# An antibody Fv against a Bacteroidales DUF306 protein

The target is a DUF306 domain-containing protein from Bacteroidales: MKQILFFCLAVLGAVSCKSAKENLPLTGVNWVAESLNGKELKMKNSNQQVSITFEKAGKKVAGQAGCNRFFGTYATEEDKLTFSQMGATKMACPNMDIEVTFFKMLDETNRFVIKNDKLSLKNDGNVIAVFKAEKIEKKK

The starting binder is an antibody Fv: VH: QITLKESGPTLVKPTQTLTLTCTVSGFSLTDYNVNWIRQPPGKALEWLGVITYNGYKNYNAAFMSRLTITKDNSKNQVVLTMNNMDPVDTATYYCARFEGSDDGYGLDYWGQGTLVTVSS VL: DIQMTQSPSSLSASVGDRVTITCKASQDIFFVLAWYQQKPGKAPKLLIYDASNRATGVPDRFSGSGYGTDFTFTISSLQPEDIATYFCQQSFDDPYTFGQGTKLEIK

Predicted structure:
Amino acid sequence: MKQILFFCLAVLGAVSCKSAKENLPLTGVNWVAESLNGKELKMKNSNQQVSITFEKAGKKVAGQAGCNRFFGTYATEEDKLTFSQMGATKMACPNMDIEVTFFKMLDETNRFVIKNDKLSLKNDGNVIAVFKAEKIEKKK
Amino acid sequence: QITLKESGPTLVKPTQTLTLTCTVSGFSLTDYNVNWIRQPPGKALEWLGVITYNGYKNYNAAFMSRLTITKDNSKNQVVLTMNNMDPVDTATYYCARFEGSDDGYGLDYWGQGTLVTVSS
Amino acid sequence: DIQMTQSPSSLSASVGDRVTITCKASQDIFFVLAWYQQKPGKAPKLLIYDASNRATGVPDRFSGSGYGTDFTFTISSLQPEDIATYFCQQSFDDPYTFGQGTKLEIK
């Protein structure tokens, strides 16, 4: 709903308005993985996503690592990001290699950057995962 | 309206194979995991196994050697097959849906159950 | 396998009483625990998920708490229709495991 900001430029009796994109906040957004360790993830349907959501209150983080759920805490300062006290459900499923890789990448994360609707997790200067914001759909 | 219903024989002789069908309505088998659970008379519930939305199967190791779970997404059916039945396998058998989201993480809908008696 | 141990095994209480049942996991399951009600001759019904969240349509008198290995289920004011067996279940790791149950009676 609050996804479009209008920026108006007035030039000599003419008004031109252009939509400007802002960087999304880290919190309150469902981030769906597009790539892990440089390898693209093809999204099949919503129940196979690798996703992460950061809560503003309580510094809680949660999401899906495939067929298992994960949860924990995070800390940020400027572009620094660390995860701690991470737990996950341990149901055996066909996507275990992806889940193991994802948790390892969360452990290695120490930086992040957001540009528009994309979140990049980094280990120092190296981008190790890229996420795209999902449109919020919490009706059911 | 979400429903699950177990159907199949209620009396099985020792060594025979039990086949139970769970028919579901109100949700898609491509969106939810369906679990089989049993309850021997007067005893605790035992998880038998699950078939996932994408067809992966996970069995309790205690039953793994004689248990098969399959499904047909288009028929809304999940099938439990359990070989070499013994009188100790007498129980009420349930199928149940697992809600895997943060909005209800658990076995949120159960069938009414079917009592299967294993005796000569 | 994660063992779930409930206490007490049975319990007798009066209408209006506060009832408390405990569940202990043999290892850390964080908050991934559910509570079920099973009335005689019926299938179990999910009451509480993730240790403390009421499932849809569950009365406010039912509540849960806990984290790690120690969990508590409470009925704040016991009603006659609450005669049932109550049990916990962990969905943290396979196999999913259930407590042995607590049989609740009205005296």

Numbering is sequential along each chain and follows no antibody scheme. The site centres on two strand residues of the target, R69 and F71, and its loop from G87 to P94. Heavy-chain Y105 lies against R69, which also forms salt bridges with heavy-chain D102 and light-chain D50. CDR-L1 covers F71, CDR-L3 follows the loop, and CDR-H2 reaches both the loop's end and target N47 and Q48.

All structures and binding changes here are computed predictions, unconfirmed by measurement. Each trial modifies the best design so far, the incumbent, and is compared with it.

## Around target Q48 and R69

Trial 1. With heavy-chain N54→R + light-chain F92→Q in place, the binder is predicted to underperform the incumbent. The arginine gains a hydrogen bond to target Q48, which the asparagine only grazes. The glutamine keeps a backbone hydrogen bond with target K90 and adds a bond to the A88 backbone, but gives up the ring's packing across A88, T89 and K90. Heavy-chain D102 also loses its salt bridge. The new polar contacts may not repay the lost packing, though neither substitution is tested alone.

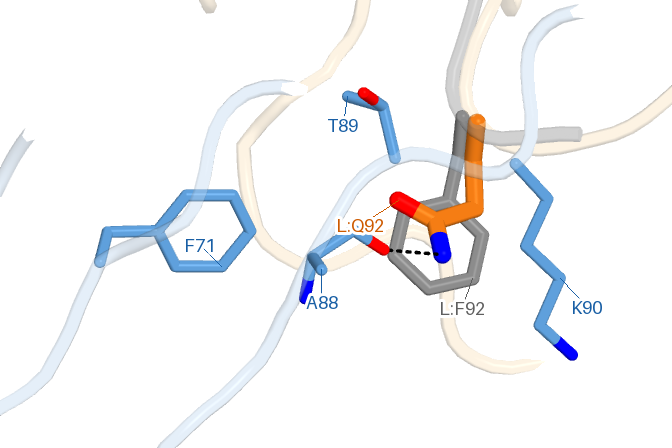
Light-chain F92→Q beside target F71 and A88 to K90, with the old side chain gray, the new one orange and target residues blue. The close-ups each come from a single predicted structure, whose polar contacts are dashed; the description keeps to bonds found in a majority of the models.

Trial 2. In the modelling, heavy-chain Y105→D + light-chain F31→S appears to compromise binding severely. In the incumbent, the tyrosine rests on target R69 and T89, and the phenylalanine on F71. The variant cannot be placed reliably, so its contacts are unknown. Trading two rings for short polar side chains plausibly removes too much central surface.

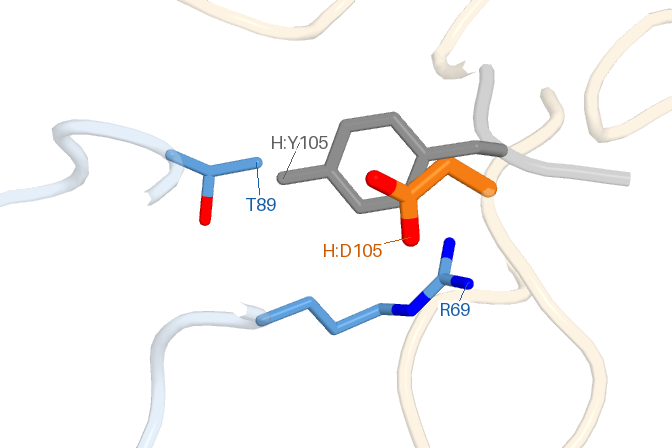
Heavy-chain Y105→D with target R69 and T89.

Trial 3. From what the model says, heavy-chain N54→E + heavy-chain G100→N likely enhances binding. Both original residues only brush the target. Now the glutamate lies against target Q48 and hydrogen-bonds to it, while the asparagine bonds to Q64. Glutamine amides suit such polar partners, which may outweigh losing the heavy-chain D102 salt bridge and the contact of heavy-chain Y105 with target T89. Both substitutions carry forward.

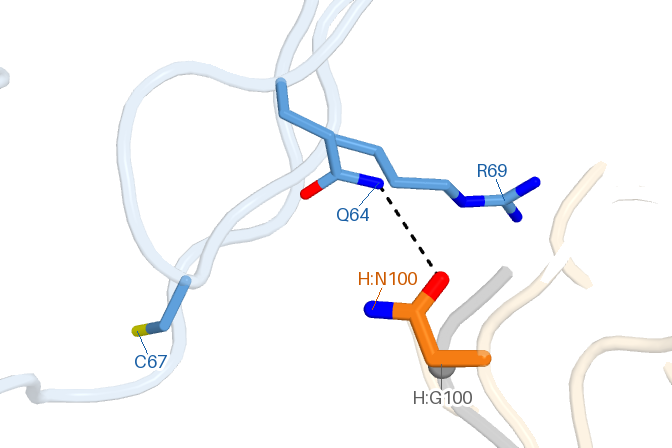
Heavy-chain G100→N with target Q64, C67 and R69.

Trial 4. With heavy-chain Y105→D + light-chain D50→E, predicted binding goes down sharply. Both original residues hold target R69, one by packing and one by charge, and again no reliable complex emerges. Y105→D is common to both collapses, suggesting that aspartate is too short to cover the arginine, although its partner substitutions may contribute.

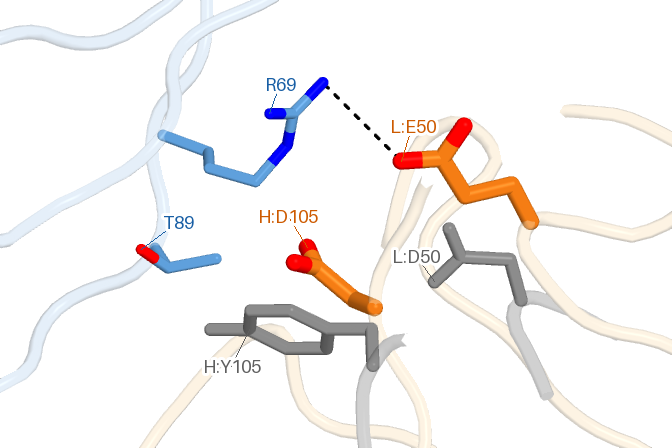
Heavy-chain Y105→D + light-chain D50→E with target R69 and T89.

Trial 5. Introducing heavy-chain Y105→F + light-chain D93→F decreases predicted affinity. The heavy-chain ring still covers target R69 and also reaches T89, while the light-chain ring replaces aspartate against K90. The contacts do not explain the drop. Losing either the tyrosine hydroxyl or a negative charge near the lysine could matter.

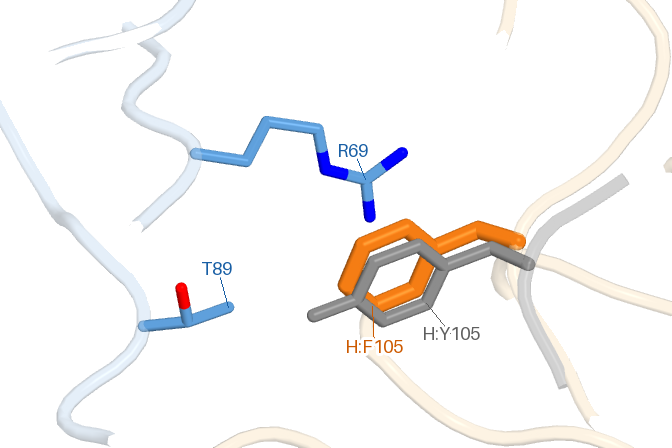
Heavy-chain Y105→F with target R69 and T89.

## Along target K90 to C93

Trial 6. With light-chain D93→E + light-chain D94→W in place, the binder is predicted to outperform the incumbent. The glutamate stays against target K90. The tryptophan gives up the aspartate's hydrogen bond to the target A92 backbone but spreads across M91, A92 and C93, while heavy-chain W47 and light-chain Y96 lose contact with M91. A broad indole plausibly suits this largely nonpolar stretch, though the gain belongs to the pair. Both join the incumbent.

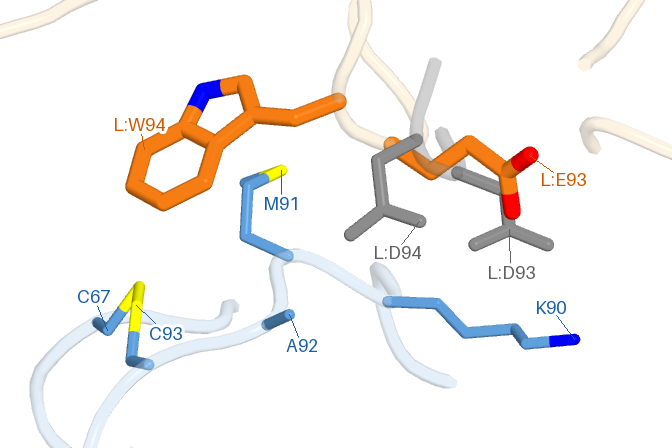
Light-chain D93→E + D94→W with target C67 and K90 to C93.

Trial 7. Computationally, heavy-chain G106→A + light-chain W94→E appears to weaken binding greatly. The glutamate touches target M91 and makes a backbone hydrogen bond with K90, but lacks the indole's reach over A92 and C93. Elsewhere, heavy-chain N100 loses its bond to target Q64. Neither residue at heavy-chain 106 steadily contacts the target, so any effect there is probably through loop shape.

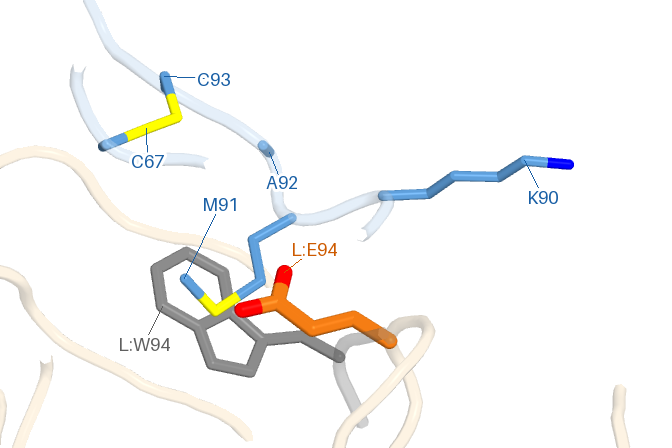
Light-chain W94→E with target C67 and K90 to C93.

## The polar contacts at target Q64 and N47

Trial 8. According to the model, heavy-chain N100→D + heavy-chain D102→E likely has little effect on binding. The first substitution loses the hydrogen bond to target Q64, and the second loses a contact with K139. Neither contact seems essential, and the incumbent stays.

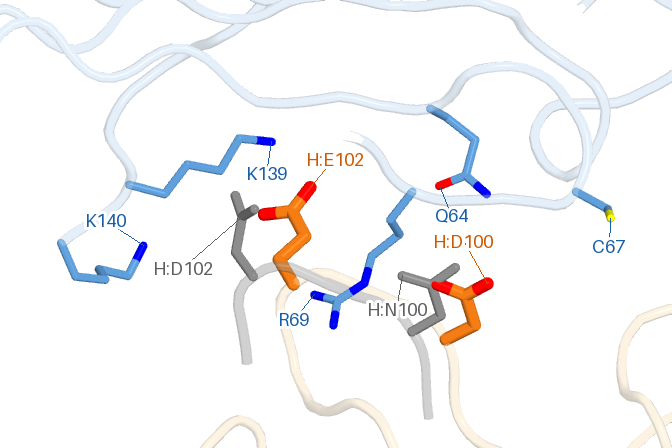
Heavy-chain N100→D + D102→E with target Q64, R69, K139 and K140.

Trial 9. With heavy-chain Y53→T + heavy-chain Y105→E, modelled binding goes down. Threonine loses the tyrosine's packing and hydrogen bond at target N47. Glutamate still lies along target R69 and adds a salt bridge, so an acid here is compatible with a bound complex. Its extra length over aspartate may help without fully replacing a ring.

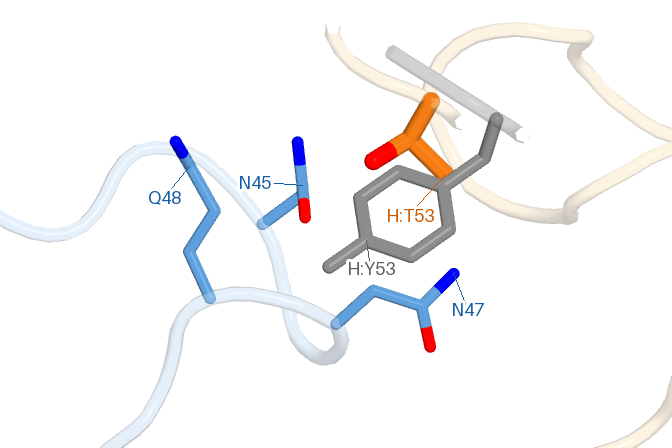
Heavy-chain Y53→T with target N45, N47 and Q48.

Trial 10. Introducing heavy-chain Y53→S + heavy-chain N100→T leaves predicted affinity about unchanged, so the incumbent stays. Hydrogen bonds to target N47, Q48 and Q64 all disappear, with no new contact to explain the tolerance. This suggests that Y105→E is the costlier half of trial 9, and cautions against explaining trial 3 by hydrogen bonds alone.

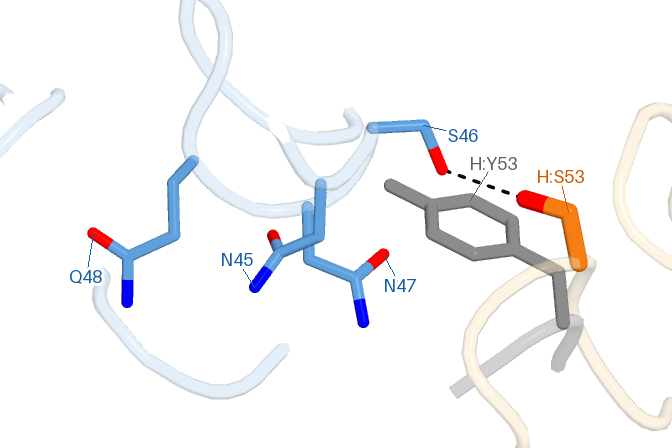
Heavy-chain Y53→S with target N45 to Q48.

## Target F71 and the neighbouring loop

Trial 11. With heavy-chain Y53→F + light-chain F31→W in place, the binder is predicted to fall behind the incumbent. The phenylalanine touches target N47 and Q48 but has no hydroxyl to bond with the N47 backbone. The tryptophan remains on target F71. Since trial 10 tolerates losing that bond, the bulkier light-chain ring is the likelier cause.

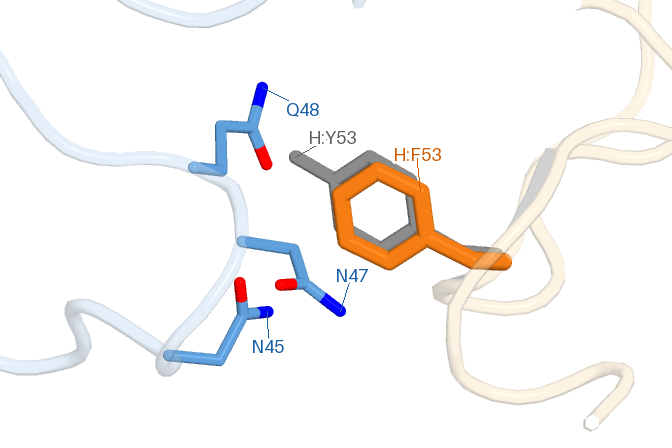
Heavy-chain Y53→F with target N45, N47 and Q48.

Trial 12. In the prediction, heavy-chain E54→H + light-chain F31→Y appears to compromise binding. Histidine loses the glutamate's hold on target Q48 and only skims P94, while tyrosine keeps the contact with F71. The cost could come from the loss at Q48, from a hydroxyl beside a nonpolar ring, or from both.

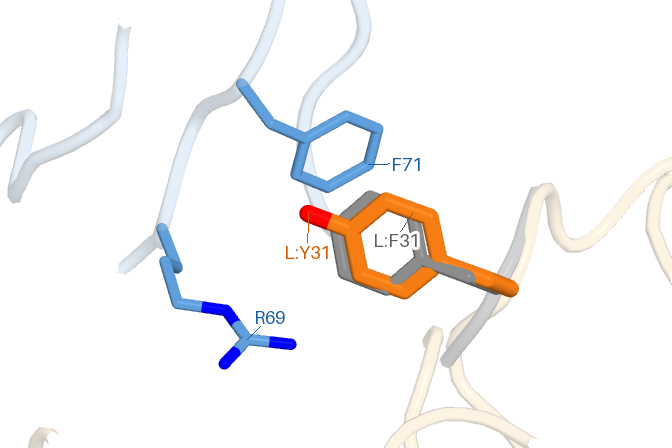
Light-chain F31→Y with target R69 and F71.

Trial 13. The model indicates that light-chain E93→D + light-chain W94→E likely diminishes binding. The aspartate still meets target K90. The glutamate touches M91 and A92 and bonds to the A92 backbone, but misses C93. This resembles the starting arrangement and supports the idea that coverage here is worth more than that hydrogen bond.

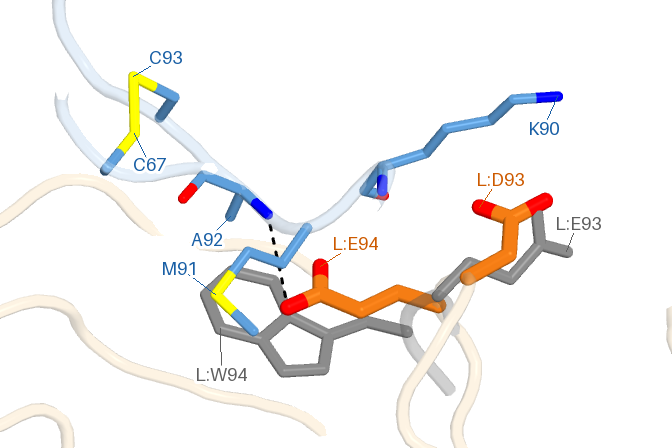
Light-chain E93→D + W94→E with target C67 and K90 to C93.

Trial 14. With light-chain F31→N + light-chain W94→Y, computed binding falls steeply. Asparagine scarcely reaches target F71, where phenylalanine packs, and tyrosine sits on K90 and M91 instead of spanning M91 to C93. Heavy-chain Y53 also lets go of target N47. Weakening two packing sites together may explain the size of the loss.

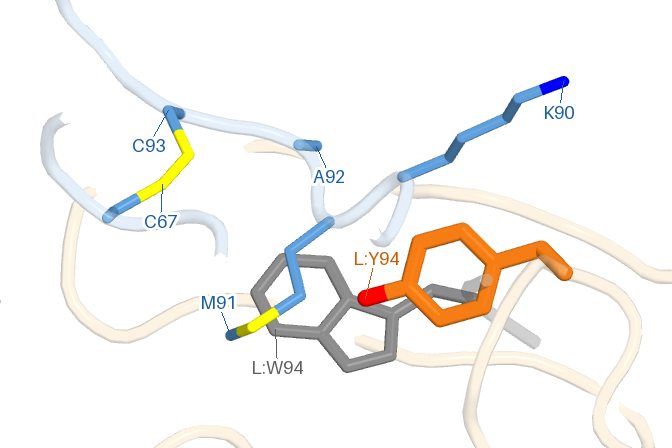
Light-chain W94→Y with target C67 and K90 to C93.

## The whole interface

The best design comes from trial 6 and is predicted to bind far better than the start. It carries heavy-chain N54→E + G100→N and light-chain D93→E + D94→W.

Its sequence is: VH: QITLKESGPTLVKPTQTLTLTCTVSGFSLTDYNVNWIRQPPGKALEWLGVITYEGYKNYNAAFMSRLTITKDNSKNQVVLTMNNMDPVDTATYYCARFENSDDGYGLDYWGQGTLVTVSS VL: DIQMTQSPSSLSASVGDRVTITCKASQDIFFVLAWYQQKPGKAPKLLIYDASNRATGVPDRFSGSGYGTDFTFTISSLQPEDIATYFCQQSFEWPYTFGQGTKLEIK

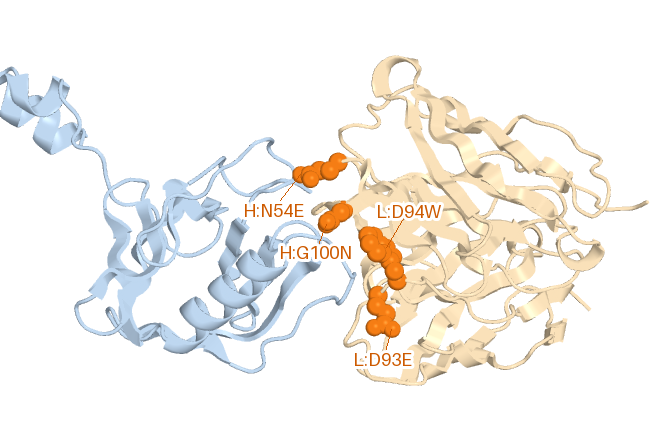
The final complex, with the target pale blue, the binder pale orange and side chains that differ from the start as orange spheres.

Because every trial pairs two substitutions, preferences at single positions remain inferences. The predictions favor an aromatic core: light-chain F31 on target F71, light-chain F92 along target A88 to K90, light-chain W94 across target M91 to C93, and heavy-chain Y105 against target R69. The favored design also places acids beside basic residues, with light-chain D50 at target R69 and light-chain E93 at target K90.

At the polar edge, the predictions favor heavy-chain E54 near target Q48, while heavy-chain positions 53, 100 and 102 tolerate some change. They disfavor designs that trade core rings for small polar or acidic side chains, even when a hydrogen bond or salt bridge appears in return. Swapping one core ring for another also deserves caution, since every such variant tried is predicted to bind less well.